Biochemist: What stands out at this site is a glutamate on a strand of the target, an acidic side chain with greasy, polar and basic neighbors close by. The target is CTP pyrophosphohydrolase from an unclassified Lachnospiraceae bacterium, and the binder is a nanobody. Both are numbered sequentially along the chains shown here.

Target sequence: MESWDFNESNAMEQWDIFDKNRKKLNYTKPRKSNLEEGEYHLVVRIWIVDDKGNILLSKRNPSKRGGGLWECTGGSVLSGETTEQAVVREVKEELGIELDIAQGNVVMSERRDGHHDFYDIWLFRKNIRLDEIVFDKNEVIDVKWVTIEQYKKMFDNNEVMPTLGFFIEIYEKFISSIS

Starting nanobody: QVQLQESGGGLVQAGGSLRLSCAASGGTRSIIYMAWFRQAPGKAREFAAGINTIFGSTDYEDSVKGRFTISRDNAKNTMYLQMNSLKPEDTAVYYCAARGIYIYDQRDKPEKYEYWGKGTQVTVSS

How does the starting design meet that glutamate?

Structural biologist: The glutamate is the target's E110. First, a caution: both the complexes and the verdicts on binding come from computation, and nothing here has been measured. In the starting model, N52 and S57 in the binder's CDR2 and Y102 in its CDR3 all hydrogen-bond to E110. Around it, the binder's F55 packs on the target's M108, E110, Y119 and F166, while I54 reaches M108 and the helix residues E169, I170 and K173. CDR3 runs along the target strand, with Y102 and Y104 each pairing backbone to backbone with S109.

Biochemist: Take N52 in CDR2 first. The variant is N52D, which swaps a neutral amide for an acid of similar size. What happens?

Structural biologist: Predicted affinity is essentially unchanged, so the parent keeps N52. In the parent, N52 hydrogen-bonds to E110. In the variant, D52 packs on M108 and puts a negative charge close to the negative E110. The Y102 hydrogen bond to E110 disappears too. Two acids side by side should repel, and the contacts don't show why no penalty appears.

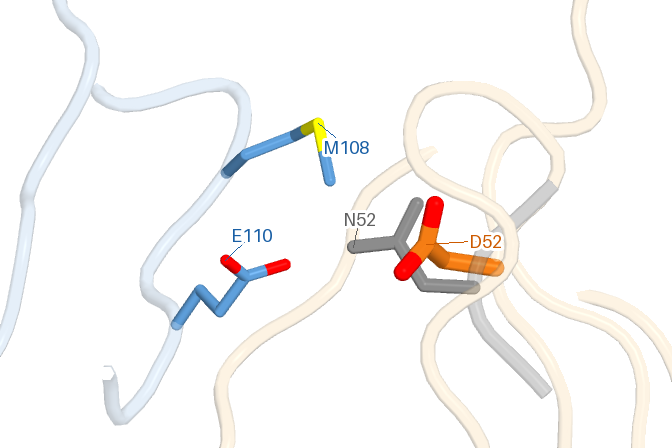
Close-up of N52D, with the old side chain in gray, the new one in orange and the target's M108 and E110 in blue. Dashes in these pictures mark polar contacts in a single prediction; the description keeps to bonds found in a majority of the models.

Biochemist: Now two CDR3 edits together, Y102F/Y104F. Each removes a hydroxyl and keeps the ring.

Structural biologist: This variant is expected to be a stronger binder than the parent, and both edits are carried forward. Y102 and Y104 had hydrogen-bonded to E110 and R111 respectively, and those bonds are gone. Both phenylalanines keep their backbone pairing with S109. F102 packs on S109 and E110, and F104 on N21, R111 and F118. Elsewhere, the binder's D59 and D62 form salt bridges with R111 and K20, and R107 hydrogen-bonds to N21. One plausible reason is that the less polar rings cost less to bury, but the pair was changed together, so neither edit can claim the gain.

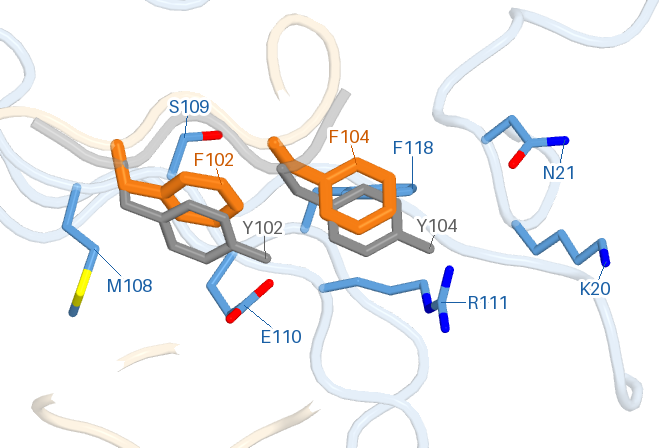
Close-up of Y102F/Y104F, with the target's K20, N21, M108, S109, E110, R111 and F118 drawn.

Biochemist: Next to F102 sits I101, also in CDR3. The variant is I101F, exchanging a branched aliphatic side chain for a larger aromatic one.

Structural biologist: It is predicted to destabilize the complex badly, so I101 stays in the parent. The listed contacts give little clue: isoleucine packs on the target's V107 and F174, and so does phenylalanine. The larger ring may fit poorly in the same space, but that is a guess from size alone.

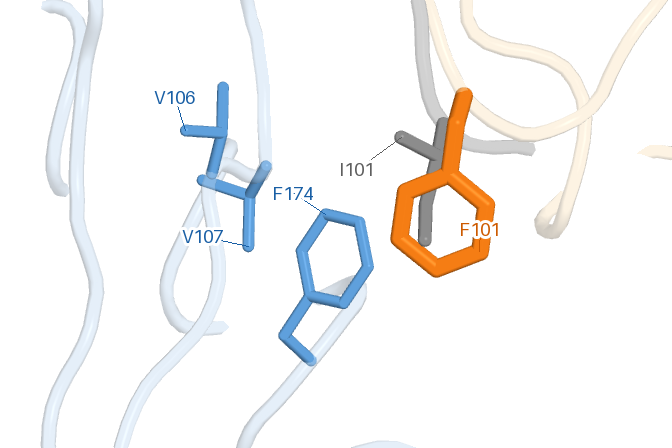
Close-up of I101F, with the target's V106, V107 and F174 drawn.

Biochemist: The next variant pairs I31V in CDR1 with S57F in CDR2. One trims an aliphatic side chain, and the other replaces a small polar one with a large ring.

Structural biologist: Predicted affinity decreases sharply, and neither edit is kept. Position 31 looks the same before and after, its backbone hydrogen-bonding to K173. Position 57 changes more: S57 hydrogen-bonds to E110, whereas F57 packs on E110 and R112. A nonpolar ring can't replace a hydrogen bond to a charged group, which may be part of the cost. Still, the two edits were not tested apart.

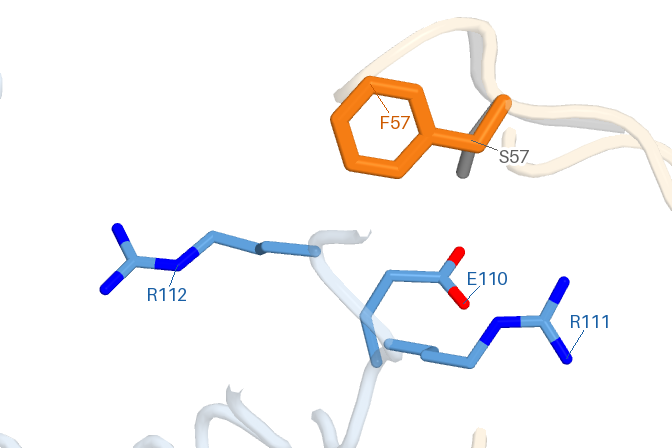
Close-up of S57F, from the I31V/S57F variant, with the target's E110, R111 and R112 drawn.

Biochemist: Position 31 comes up again, this time as I31F, joined by D59H in CDR2. So CDR1 gains a ring, and CDR2 trades an acid for a histidine.

Structural biologist: The modelled complex is predicted to be more stable than the parent's, and both edits join it. It isn't a simple matter of adding contacts. F31 loses the steady backbone hydrogen bond to K173, and D59's salt bridge with R111 goes, as does D62's with K20. In return, H59 hydrogen-bonds to E110, and F102 now packs on M108. Histidine can hydrogen-bond to an acid, so it plausibly suits E110, though the share owed to F31 is unknown.

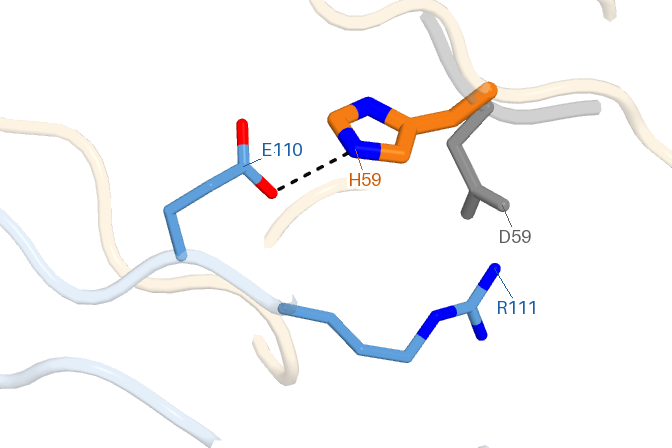
Close-up of D59H, from the I31F/D59H variant, with the target's E110 and R111 drawn.

Biochemist: At the start of that CDR3 stretch is G100. The variant is G100E, giving a residue with no side chain a long acidic one.

Structural biologist: It is expected to be a stronger binder, so E100 enters the parent. The contacts themselves are slight. G100 only grazes K173 and F174, and E100 only grazes F174. A negative charge in the neighborhood of the positive K173 could help, but the model shows no salt bridge, so the contacts leave the gain largely unexplained.

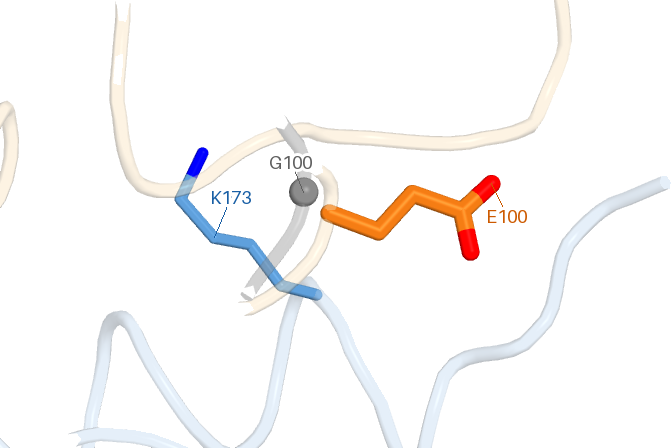
Close-up of G100E, with the target's K173 drawn.

Biochemist: Back in CDR1, beside F31, is S30. What does S30I do, putting a bulkier greasy side chain there?

Structural biologist: No real change in predicted affinity, and the parent keeps its serine. S30 packs on K173. I30 does the same and adds a backbone hydrogen bond to K173. That extra bond brings no visible benefit, and the contacts don't say why.

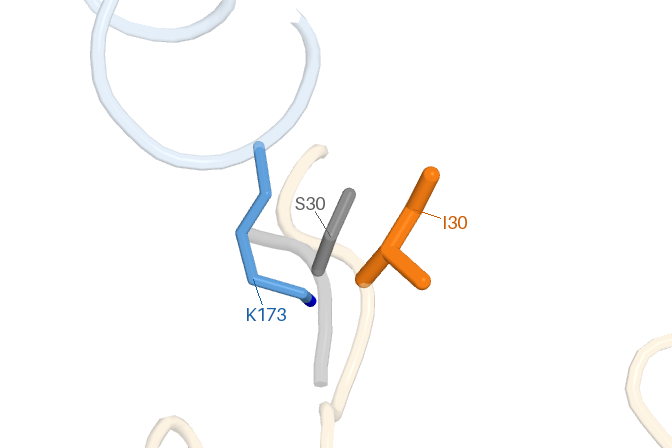
Close-up of S30I, with the target's K173 drawn.

Biochemist: And S30A, which shrinks the same residue instead?

Structural biologist: This variant is predicted to bind about as well as the parent, which again stays as it is. A30 loses the steady contact with K173 that S30 had. The serine's contact with that lysine therefore seems to contribute little.

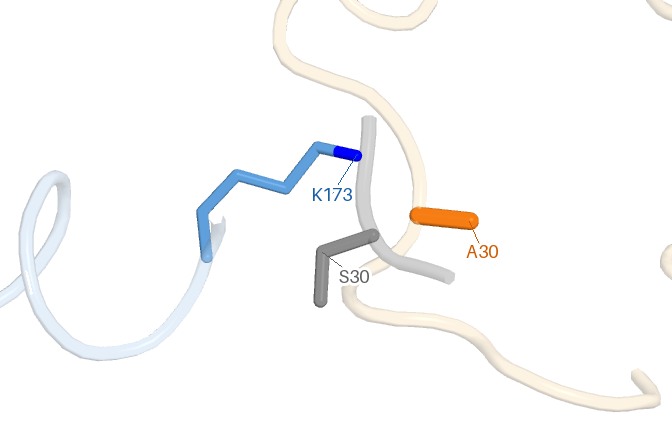
Close-up of S30A, with the target's K173 drawn.

Biochemist: Another double edit: N52K in CDR2 with F104L in CDR3. That places a positive charge at 52 and an aliphatic side chain at 104.

Structural biologist: It is expected to be a much weaker binder, and the parent is left alone. There, N52 hydrogen-bonds to E110, while F104 pairs with S109 through the backbone and packs on R111 and F118. For the variant, the modelling doesn't settle on a trustworthy arrangement, so its new contacts can't be read. Lysine might look like a natural partner for E110, but the prediction offers no support for that, and this pair alone can't show which edit does the harm.

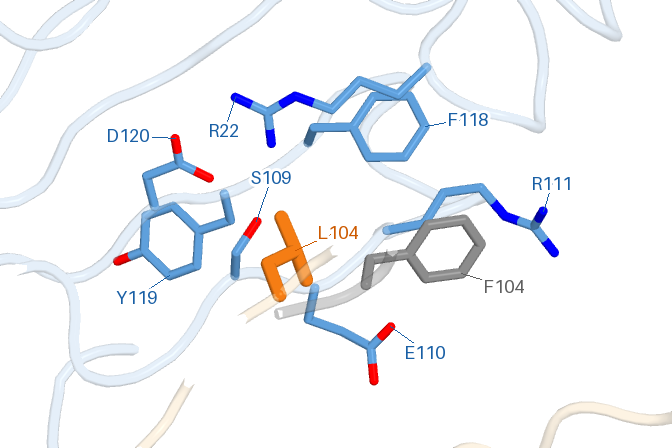
Close-up of F104L, from the N52K/F104L variant, laid onto the earlier design's pose, with the target's R22, S109, E110, R111, F118, Y119 and D120 drawn.

Biochemist: F102 now gets a variant of its own, F102I, which keeps the side chain greasy but removes the ring.

Structural biologist: Predicted affinity falls steeply, so F102 remains. In the current parent, F102 packs on M108, S109 and E110, and its backbone hydrogen-bonds with V107 and S109. I102 keeps the packing on M108 and the backbone bond with S109 only. The hydrogen bonds from S57 and H59 to E110 vanish as well. Isoleucine is greasy enough, so the missing aromatic ring is a reasonable suspect.

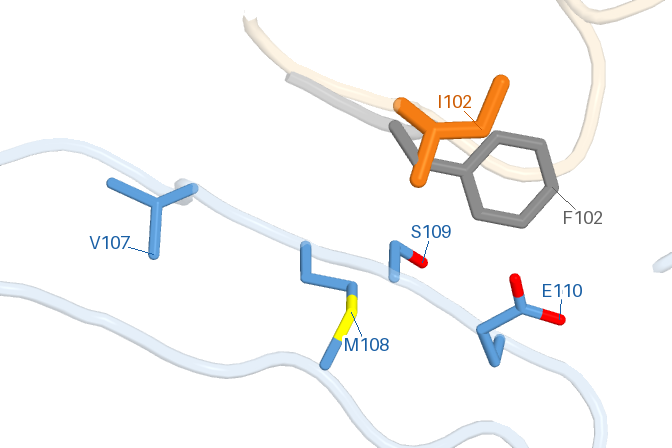
Close-up of F102I, with the target's V107, M108, S109 and E110 drawn.

Biochemist: With E110 so near, consider F102R, a positive charge at the same position.

Structural biologist: The variant is predicted to destabilize the complex by a wide margin, and the parent doesn't change. R102 does form a salt bridge with E110 and keeps the backbone bond with S109. What it gives up is the ring's packing on M108, S109 and E110, along with the backbone bond to V107. Matching the charge apparently doesn't make up for losing a nonpolar aromatic side chain here.

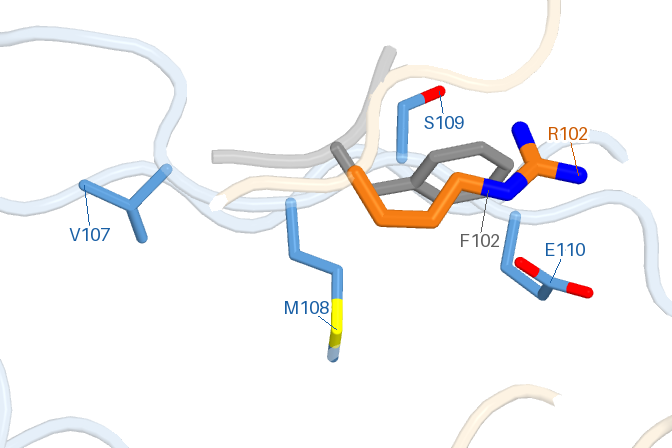
Close-up of F102R, with the target's V107, M108, S109 and E110 drawn.

Biochemist: The same position once more, as F102P. Proline is compact and stiffens the backbone.

Structural biologist: It is expected to be a far weaker binder, and F102 stays in place. P102 packs on V107 and M108 and still bonds to S109 through the backbone, but the backbone bond to V107 is lost. Its neighbors shift too: I101 no longer packs on V107, nor I103 on S109. A small, rigid residue probably fits poorly in a stretch that lies along the target strand.

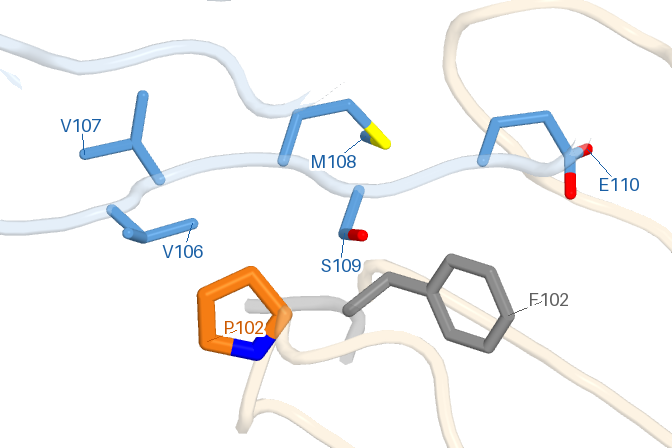
Close-up of F102P, with the target's V106, V107, M108, S109 and E110 drawn.

Biochemist: Over to CDR2, with F55L/S57N. One edit swaps a ring for an aliphatic side chain, and the other exchanges one polar residue for a larger one.

Structural biologist: Predicted affinity holds level, and the parent keeps F55 and S57. L55 still packs on M108, E110 and F166, losing only Y119. N57 gives up the serine's hydrogen bond to E110, but packs on that residue, and its side chain hydrogen-bonds to the backbone of R111. A polar side chain at 57 can evidently find another partner, which may be why little is lost. Since the edits came together, one could also be masking the other.

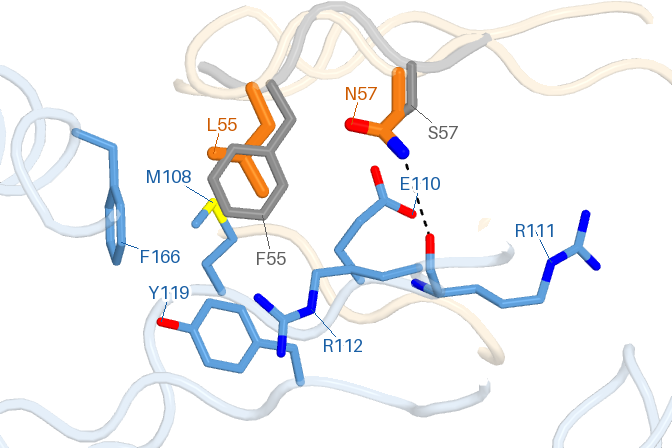
Close-up of F55L/S57N, with the target's M108, E110, R111, R112, Y119 and F166 drawn.

Biochemist: Then S57R/H59T, also in CDR2: a long positive side chain at 57 and a small polar one at 59.

Structural biologist: Predicted affinity drops heavily, and neither edit is adopted. S57 and H59 each hydrogen-bond to E110, and both bonds go. R57 packs on E110 and makes a salt bridge with D113, but it also sits close to R111, another positive charge. T59 has no steady contact with the target. Repulsion from R111 may contribute, though the two edits can't be separated.

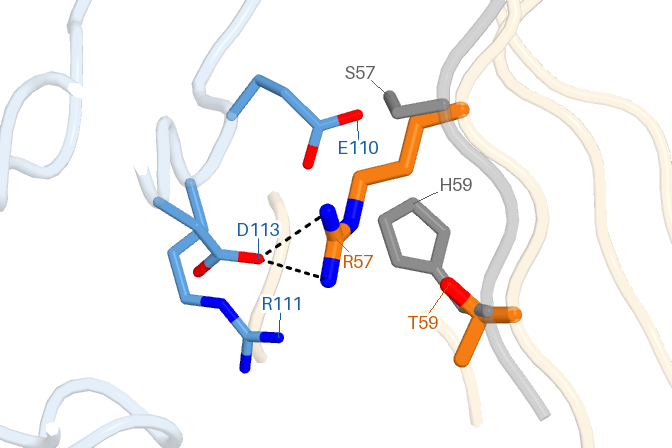
Close-up of S57R/H59T, with the target's E110, R111 and D113 drawn.

Biochemist: What about F104L by itself, without a change at 52?

Structural biologist: It is expected to be a weaker binder, plainly though not drastically, so F104 is retained. L104 keeps the backbone pairing with S109 and the packing on R111 and F118, and even adds packing on E110. Contact for contact, nothing is lost, so the aromatic ring itself may matter beside R111 and F118. The drop is smaller than for N52K/F104L, which suggests that N52K, alone or in combination, adds to the damage there.

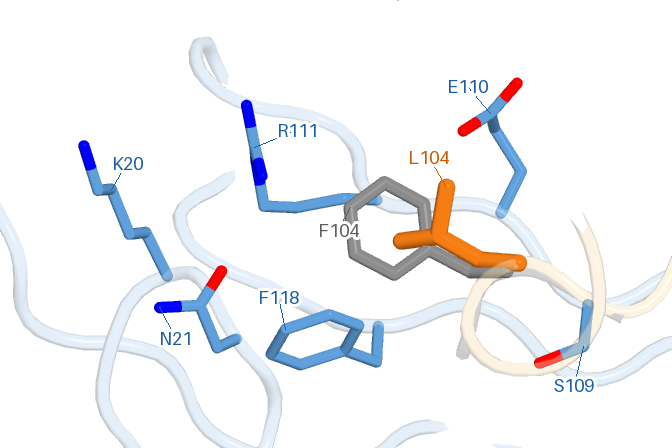
Close-up of F104L, with the target's K20, N21, S109, E110, R111 and F118 drawn.

Biochemist: So which design comes out on top?

Structural biologist: The parent as it now stands, which carries I31F, D59H, G100E, Y102F and Y104F. It is predicted to bind far more strongly than the starting nanobody, and its modelled interface is confident.

Final nanobody: QVQLQESGGGLVQAGGSLRLSCAASGGTRSFIYMAWFRQAPGKAREFAAGINTIFGSTHYEDSVKGRFTISRDNAKNTMYLQMNSLKPEDTAVYYCAAREIFIFDQRDKPEKYEYWGKGTQVTVSS

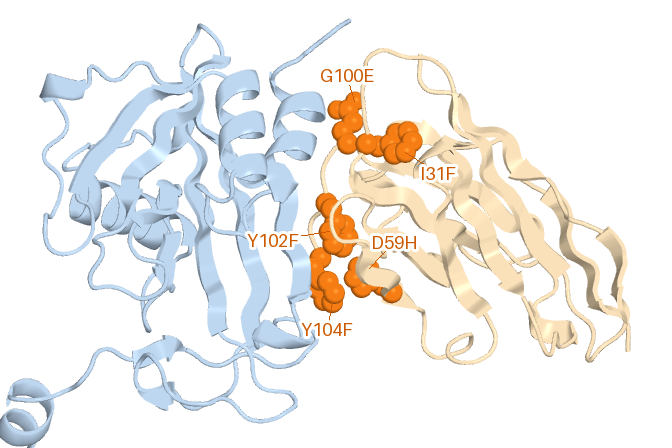
The whole final complex, with the target in pale blue, the binder in pale orange and the side chains that differ from the start as orange spheres.

Biochemist: What, then, does this target want from a binder?

Structural biologist: The predictions favor an aromatic, nonpolar CDR3 along the strand. Phenylalanine at 102 is the clearest case: isoleucine, arginine and proline all cost a great deal, even when arginine gains a salt bridge. Position 104 also prefers phenylalanine to leucine, while 101 favors isoleucine over phenylalanine.

Around E110, they favor small or neutral polar side chains that can hydrogen-bond. Serine does this at 57, where asparagine seems tolerable, and histidine does it at 59. N52 does it too, although aspartate there scores no worse. Phenylalanine or arginine at 57 and lysine at 52 appear only in poor double variants, so they are best avoided, but not proven culprits.

Biochemist: And nearer the helix, around K173?

Structural biologist: There I54 and I32 supply greasy packing, with F55 bridging M108 and F166. Leucine may serve at 55, judging by one paired variant. An acid at 100 is favored, for reasons the contacts don't settle, and phenylalanine at 31 arrived with D59H, so its own value is uncertain. Position 30 is permissive: serine, alanine and isoleucine are predicted to perform alike, so effort is better spent elsewhere.